Scientist: The target is a lysozyme inhibitor LprI-like N-terminal domain-containing protein from Glaciimonas: MKLIKIGLIGWDGMRKSLLGLFCLLPLISFAATEDPCVTQRNTIEMDACAQKQFDQGDARLNQSYQALLKKYAQKSTPDVPNEAITKYLITAQRAWVTFRENDCKAVYSLNEGGTIRNIAYLGCMTQHAEQRTKDFKEFDQ

The starting design is a 63-residue minibinder: MDFPYEFLLNQLKEAKKKGKDPKKVEELKKEAEEIKKKLDKSSSPSAVMKQYIKVAKEIEKLQ

Co-folded model of the target and the binder:
């Protein structure tokens, strides 16, 4: 009977191809690019590098936040309730500042050894700023 | 536990042994004490981080 062999061959070929593709997906997970601040000359220069990255990320966050508030600064219309939008954006951002600070203070407390402690804290602060900037840019997409 | 202050104190001890600028060592010790006060009051590392980095670099120059 030719049907059994044809069915097995067809299914085996398709399964092998799919399994091969599926097994490669875990290897595609993005390895974080190395933090350029960990290759600095000493811990003081590593901290300075991390502080600079945080200042830049926080500046981008503030720019995106202010742009969003400016966009909704006009009077409310029946279709666009600008006053409610800005009220809750401001309230949410105040709560978010407190959240980020405490989340990163937990990171600061977790890290033993003084030199890694500052970098870990500043990296946490920067990562939160970058994610919040992304949230603002996507707010009304 | 106040890591930025304890680290600065250790660096100041080493700078004092070098003897290059005793007046600057005393000025930087006062600045380190100010960092401790600010950190104790705010409990926020970000509130003192720039001052800490600046003071640490100044002490390094004296070593």
């Amino acid at each position: 009977m030719k049907l059994i062999k044809i069915g097995l061959i067809g299914w085996d070929g398709m399964r092998k191809s799919l399994l091969g593709l599926f097994c490669l997906l875990p290897l595609i997970s993005f390895a974080a690019t190395e933090d350029p601040c960990v290759t600095q000359r000493n811990t003081i220069e590593m901290d300075a590098c991390a502080q600079k990255q945080f200042d830049q990320g926080d500046a981008r966050l503030n720019q995106s936040y202010q742009a969003l508030l400016k966009k909704y600064a006009q009077k409310s219309t029946p279709d666009v309730p600008n006053e409610a939008i800005t009220k809750y954006l401001i309230t949410a951002q105040r709560a978010w500042v407190t959240f980020r600070e405490n989340d990163c203070k937990a990171v600061y407390s977790l890290n033993e050894g003084g030199t890694i402690r500052n970098i870990a804290y500043l990296g946490c602060m920067t990562q939160h700023a970058e994610q919040r900037t992304k949230d603002f840019k996507e707010f009304d997409q | 536990m106040d890591f930025p202050y304890e680290f600065l104190l250790n660096q100041l001890k080493e700078a004092k042994k070098k003897g290059k600028d005793p007046k600057k060592v005393e000025e930087l010790k006062k600045e380190a004490e100010e960092i401790k006060k600010k950190l104790d009051k705010s409990s926020s590392p970000s509130a003192v981080m720039k001052q800490y980095i600046k003071v640490a670099k100044e002490i390094e120059k004296l070593q």

How does it sit on the target?

Colleague: Mostly through helix 3. Binder P45 and S46 meet target Y121, M49 lies against target Q51, N118 and L122, and I53 covers target D47, A48 and Q51. Binder K50 and K57 form salt bridges with target D55 and E45, respectively. From helix 1, F3 reaches target G114 and F7 rests on target I44. Every structure and binding effect we discuss comes from computational prediction, not experiment.

Scientist: Each step is compared with the best design so far, the reference. What does Y52S+K57M+E60H do in helix 3?

Colleague: It underperforms the start by a wide margin in silico. Y52 only grazes target D47 and N118, but K57 lies against target I44 and pairs with target E45, while E60 hydrogen-bonds to target N42. The variant cannot be placed reliably, and no single mutation can take the blame.

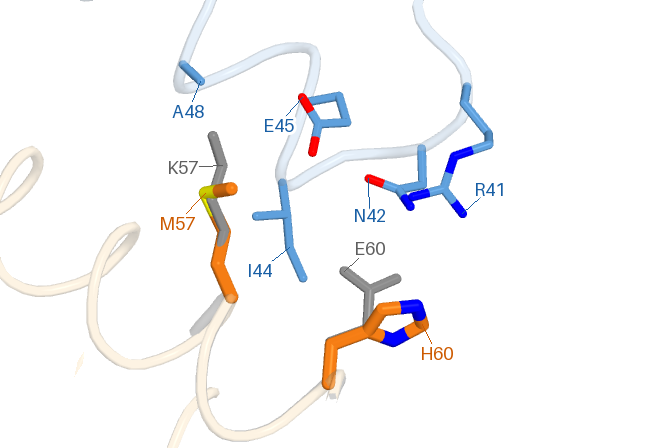
K57M and E60H overlaid on the reference pose near target N42, I44 and E45, with old side chains gray, new ones orange and target residues blue. Each close-up shows one of several predicted models, with close polar atoms joined by dashes; some don't hold up in repeat predictions, and the text doesn't count them.

Scientist: What about F3G, in helix 1?

Colleague: Predicted affinity decreases sharply. F3 rests against target G114, where the lack of a side chain can let a ring approach the backbone. The mutation removes that ring and may also loosen the helix. No dependable pose emerges.

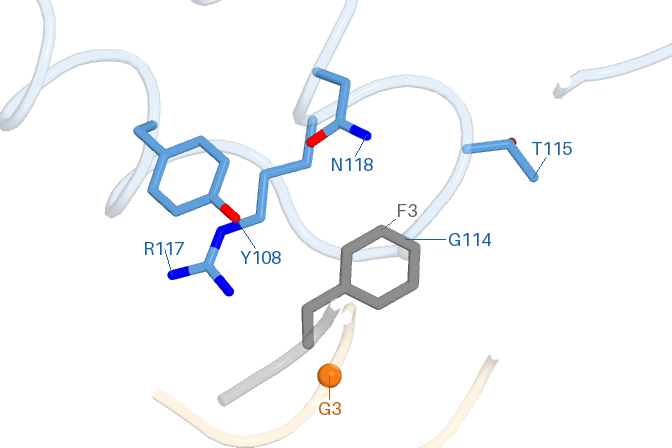
F3G overlaid on the reference pose, near target Y108, G114 and R117.

Scientist: And I53V, in helix 3?

Colleague: It greatly underperforms in silico. Valine is just one carbon smaller than the isoleucine covering target D47, A48 and Q51, yet the binder's placement becomes uncertain. The starting interface may have little packing to spare.

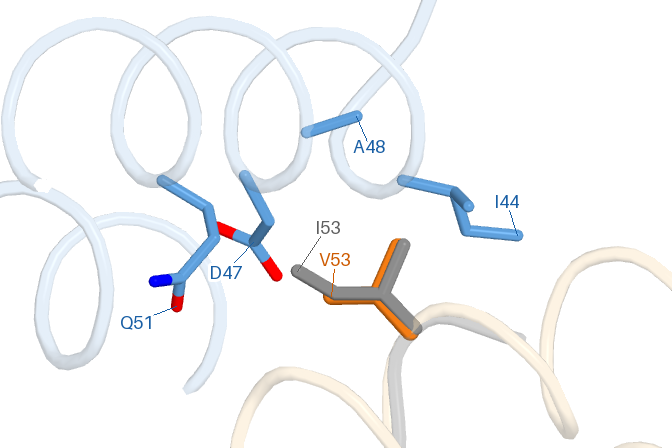
I53V overlaid on the reference pose, with target D47, A48 and Q51.

Scientist: How does F3L fare?

Colleague: There is a large decrease in predicted affinity, and no trustworthy pose. Leucine is hydrophobic and favors helices, so those properties alone apparently cannot replace the flat ring against target G114.

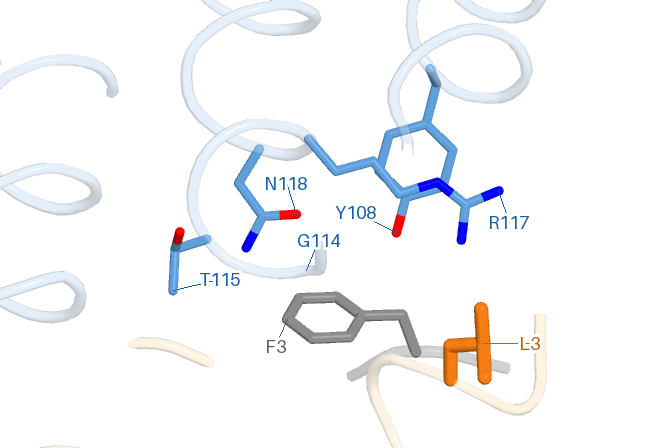
F3L on the reference pose, beside target G114, T115 and R117.

Scientist: What happens with K57I?

Colleague: Predicted affinity decreases. Isoleucine could in principle still touch target I44, but it cannot keep lysine's salt bridge to target E45. The lost charge is a plausible cause, though the new contacts are too uncertain to read.

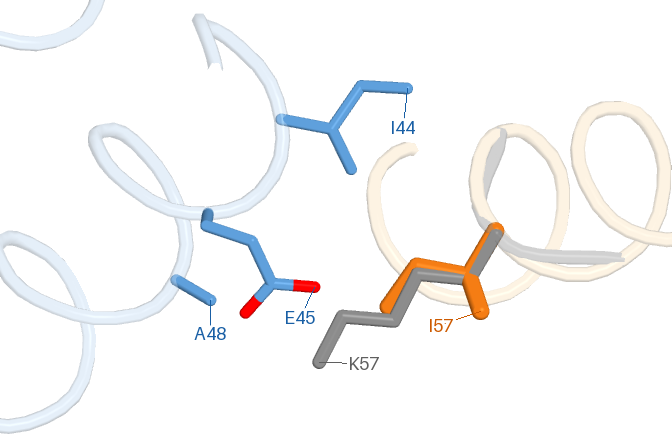
K57I on the reference pose, with target I44, E45 and A48.

Scientist: And Q11K, in helix 1?

Colleague: Predicted affinity is essentially unchanged, so the start remains the reference. Glutamine only brushes target I44, and lysine finds no lasting partner. Binder F3 gains a contact with target N118, without evident benefit. Position 11 looks peripheral.

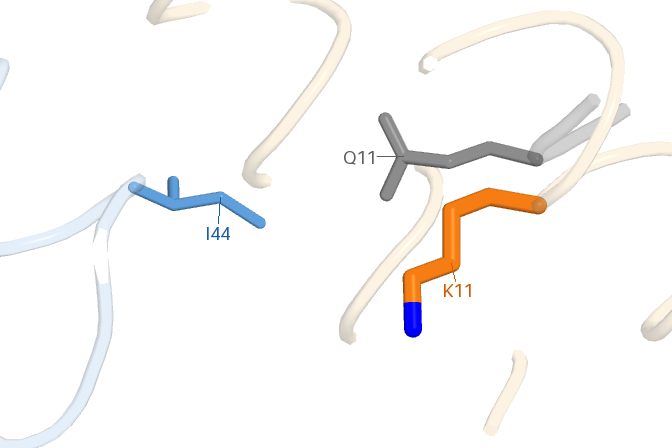
Q11K shown with target I44.

Scientist: How does F3V compare?

Colleague: It underperforms in silico, with no settled placement. Like glycine and leucine, valine lacks the ring that meets target G114, suggesting an aromatic preference. The contacts don't explain why it costs less than those two.

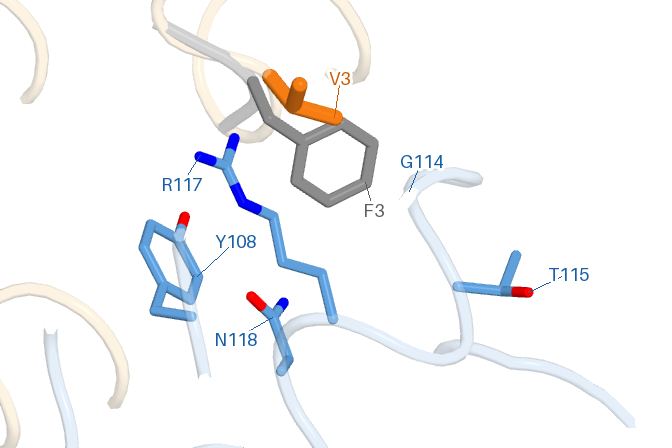
F3V on the reference pose, near target Y108, G114 and N118.

Scientist: What does P4N do, next door?

Colleague: It outperforms the start in silico and becomes the reference. Proline hardly reaches target Y108, whereas asparagine hydrogen-bonds to target Y108, R117 and N118 and lies against that arginine. Its amide can both donate and accept hydrogen bonds, which probably suits this polar cluster. Binder F3 also gains packing against target E112 and R117.

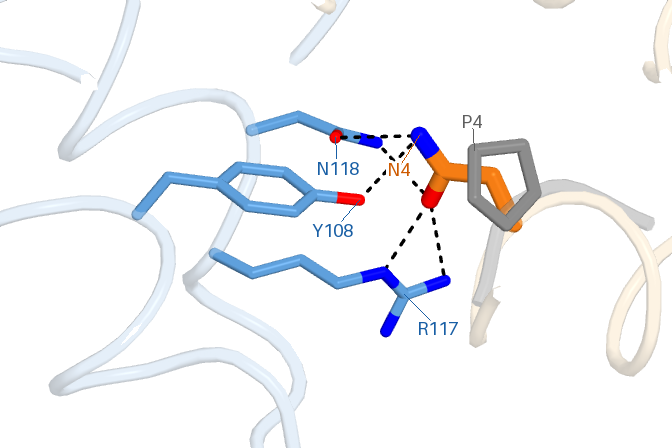
P4N with target Y108, R117 and N118.

Scientist: And L39W, in helix 2?

Colleague: Predicted affinity increases, and W39 joins N4 in the reference. Leucine has no consistent target contact. Tryptophan reaches target K105, Y108 and Y121, with a backbone hydrogen bond to that lysine. Its broad ring plausibly suits the tyrosines and the lysine's hydrocarbon stem. Binder M1, D2 and D40 gain backbone hydrogen bonds too, although P45 leaves both tyrosines and S46 loses a hydrogen bond to target Y121.

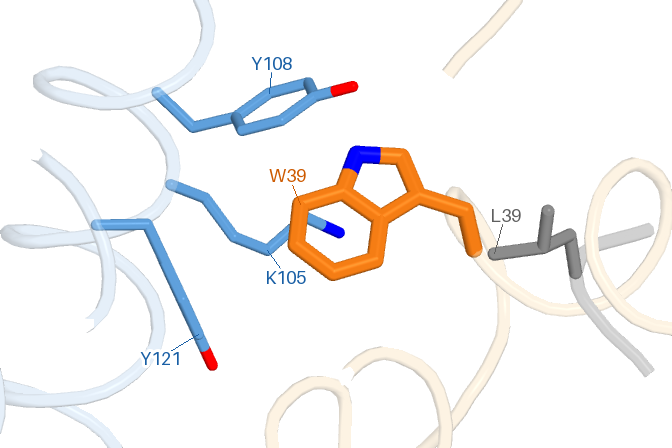
L39W with target K105, Y108 and Y121.

Scientist: What follows from W39V?

Colleague: A steep decrease in predicted affinity, with the pose left unresolved. Valine is hydrophobic but probably too short to span target K105, Y108 and Y121 as tryptophan does.

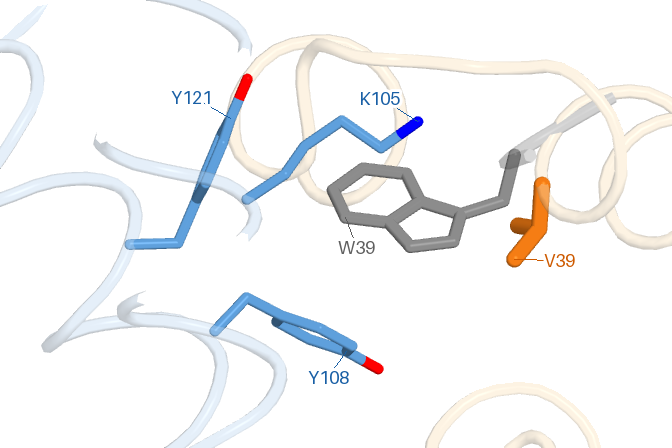
W39V overlaid on the reference pose, beside target K105, Y108 and Y121.

Scientist: What about P45S+I53V+E60Q, along helix 3?

Colleague: The combination outperforms the reference in silico, and all three carry forward. Where proline simply rests against target E101 and K105, serine hydrogen-bonds to target E101 and Y121 while still touching the lysine. Q60 removes a negative charge beside target E45, hydrogen-bonds to it and to target N42, and stays against target I44. Binder K57 regains its salt bridge to target E45.

V53 keeps isoleucine's partners, target D47, A48 and Q51. Since I53V alone does so poorly in the starting design, the changed surroundings may merely tolerate it. The credit cannot be divided among these mutations.

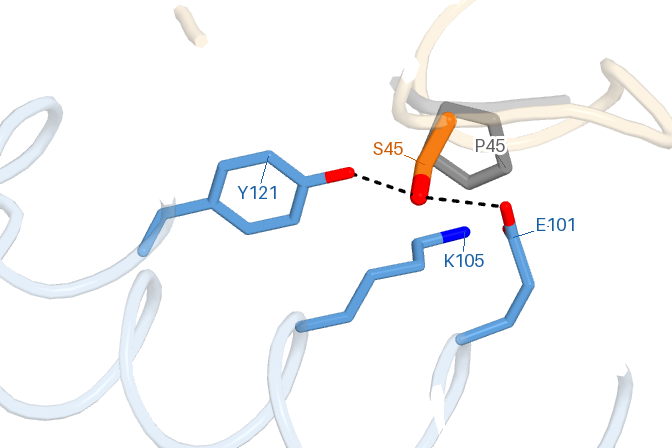
P45S with target E101, K105 and Y121.

Scientist: How does N4L do?

Colleague: It underperforms heavily in silico. Leucine is similar in size to asparagine, but its side chain cannot hydrogen-bond to target Y108, R117 or N118. No reliable pose remains, consistent with this site needing a polar partner.

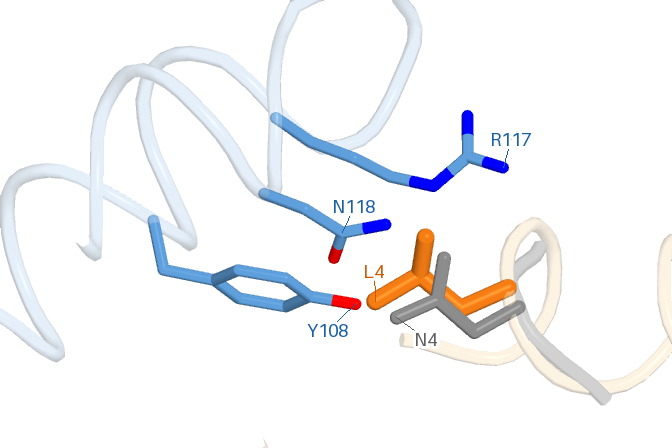
N4L on the reference pose, with target Y108, R117 and N118.

Scientist: And M49Q, in helix 3?

Colleague: Predicted affinity decreases. Methionine touches target Y108, N118, Y121 and L122. Glutamine keeps the last three and adds a hydrogen bond to target N118, but both it and binder M1 lose their packing against target Y108. The new bond apparently does not make up for poorer coverage of this largely hydrophobic patch.

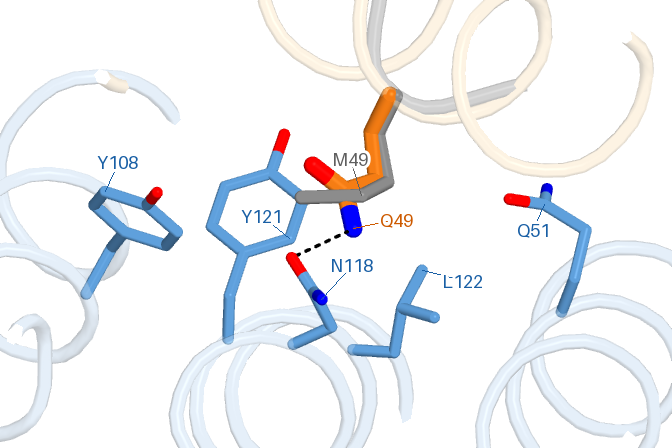
M49Q among target Y108, N118, Y121 and L122.

Scientist: What does the reversion N4P do?

Colleague: Predicted affinity decreases greatly. Proline only skims target Y108, R117 and N118, with none of asparagine's hydrogen bonds. Binder M1 and D2 also lose their backbone hydrogen bonds to target E112, and M1 leaves target Y108. N4 thus seems to position the whole N-terminal end.

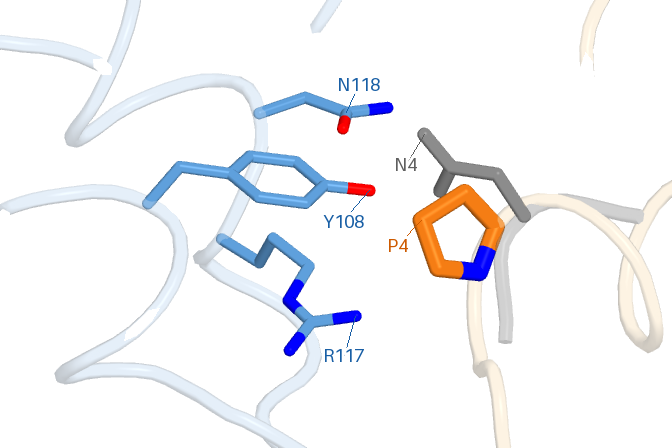
N4P beside target Y108, R117 and N118.

Scientist: What about W39E?

Colleague: In silico it underperforms by a large margin, and its placement is unclear. Glutamate might in principle pair with target K105, but it offers no ring to target Y108 and Y121. Together with leucine and valine, it points to a need for broad aromatic surface here.

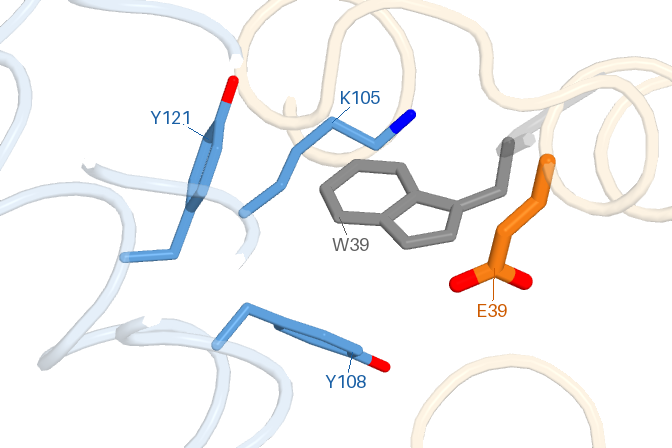
W39E on the reference pose, near target K105, Y108 and Y121.

Scientist: How does K57W turn out?

Colleague: Predicted affinity decreases steeply. Lysine lies along target I44 and A48 and ends in a salt bridge with target E45. With tryptophan, the binder adopts a different pose, and the ring meets target I116 instead. As with isoleucine, hydrophobic bulk seems a poor substitute for a flexible, charged chain.

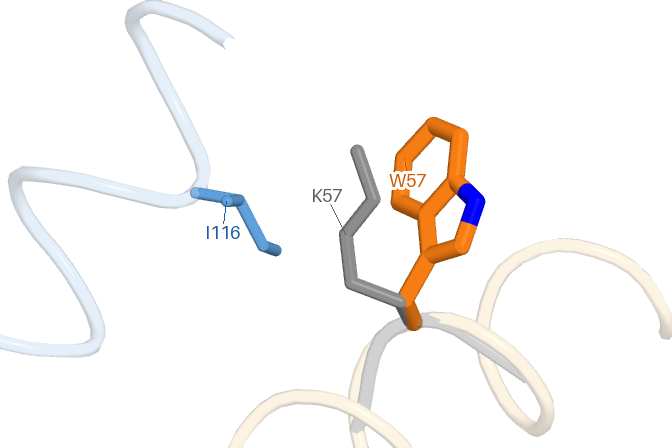
K57W near target I116, with the old binder overlaid on the new pose.

Scientist: And V53G?

Colleague: It underperforms severely in silico, leaving no credible pose. Glycine removes the side chain covering target D47, A48 and Q51 and may destabilize helix 3. Either effect could contribute.

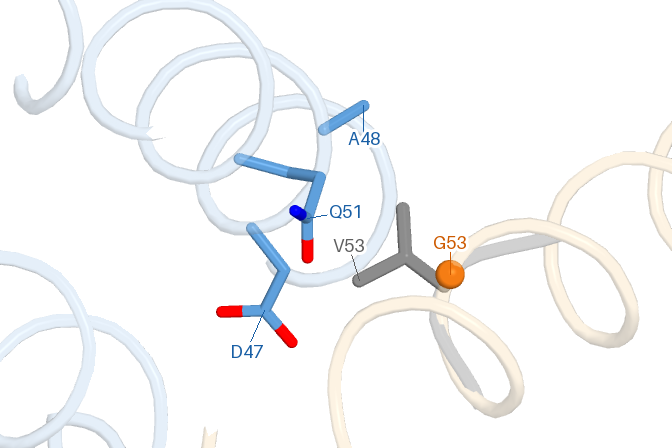
V53G on the reference pose, with target D47, A48 and Q51.

Scientist: What does M49L give?

Colleague: A decrease in predicted affinity. Leucine retains target N118, Y121 and L122 but, like glutamine, misses target Y108. Binder M1 also loses that tyrosine, S45 loses its backbone hydrogen bond to target Y121, and V53 leaves target Q51. Methionine's long, unbranched shape probably matters alongside its hydrophobicity.

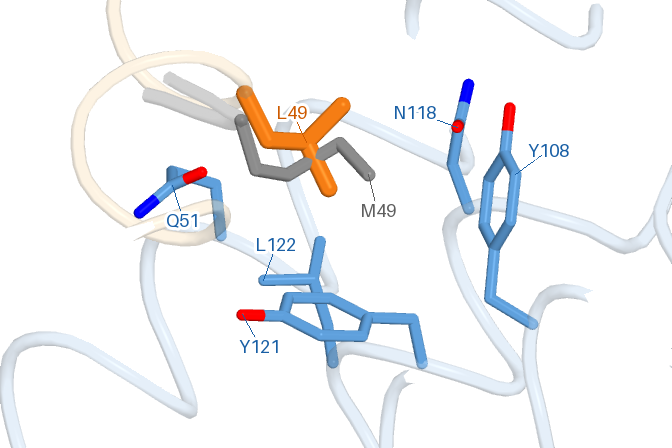
M49L among target Q51, Y108, N118, Y121 and L122.

Scientist: And D40H+K50E+Q60V, across helices 2 and 3?

Colleague: This set strongly underperforms in silico and cannot be positioned with confidence. D40 has only a glancing contact with target K105. K50E replaces the salt-bridge partner of target D55 with a like charge, and Q60V removes the amide that bonds to target N42 and E45. Both are plausible causes, but this step isolates neither.

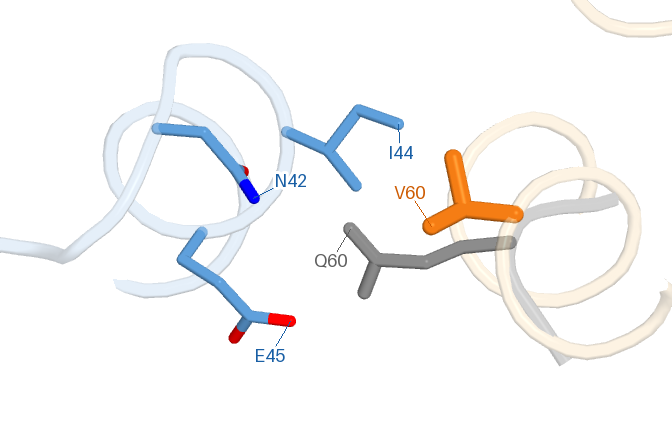
Q60V overlaid on the reference pose, near target N42, I44 and E45.

Scientist: Which design is best overall?

Colleague: The one carrying P4N+L39W+P45S+I53V+E60Q. It far outperforms the start in silico, and its interface is predicted with confidence.

Its sequence is: MDFNYEFLLNQLKEAKKKGKDPKKVEELKKEAEEIKKKWDKSSSSSAVMKQYVKVAKEIQKLQ

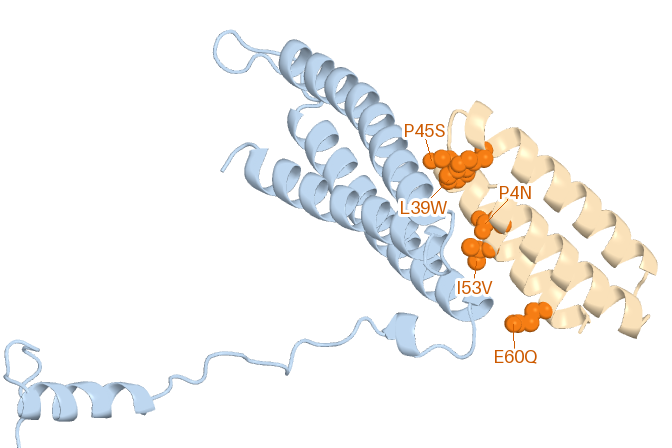
The whole final complex, with the target pale blue, the binder pale orange and side chains that differ from the start as orange spheres.

Scientist: So what does this target want from a binder?

Colleague: The predictions favor hydrophobic coverage of target Y108 and Y121, from a large aromatic at binder position 39 and methionine at 49. In helix 1, they favor phenylalanine at 3 and asparagine at 4, which hydrogen-bonds to target Y108, R117 and N118.

Along helix 3, they favor a branched hydrophobic residue at 53, with valine sufficient only in some surroundings, and lysine at 57 facing target E45. Serine at 45, lysine at 50 and glutamine at 60 appear to complement the target's acidic E101, D55 and E45, though that evidence comes from combined mutations.

The predictions argue against removing the rings at 3 and 39, putting nonpolar residues at 4 or 57, swapping M49 for leucine or glutamine, and placing glycine at 53. Negative charges facing target E45 or D55 are probably best avoided too.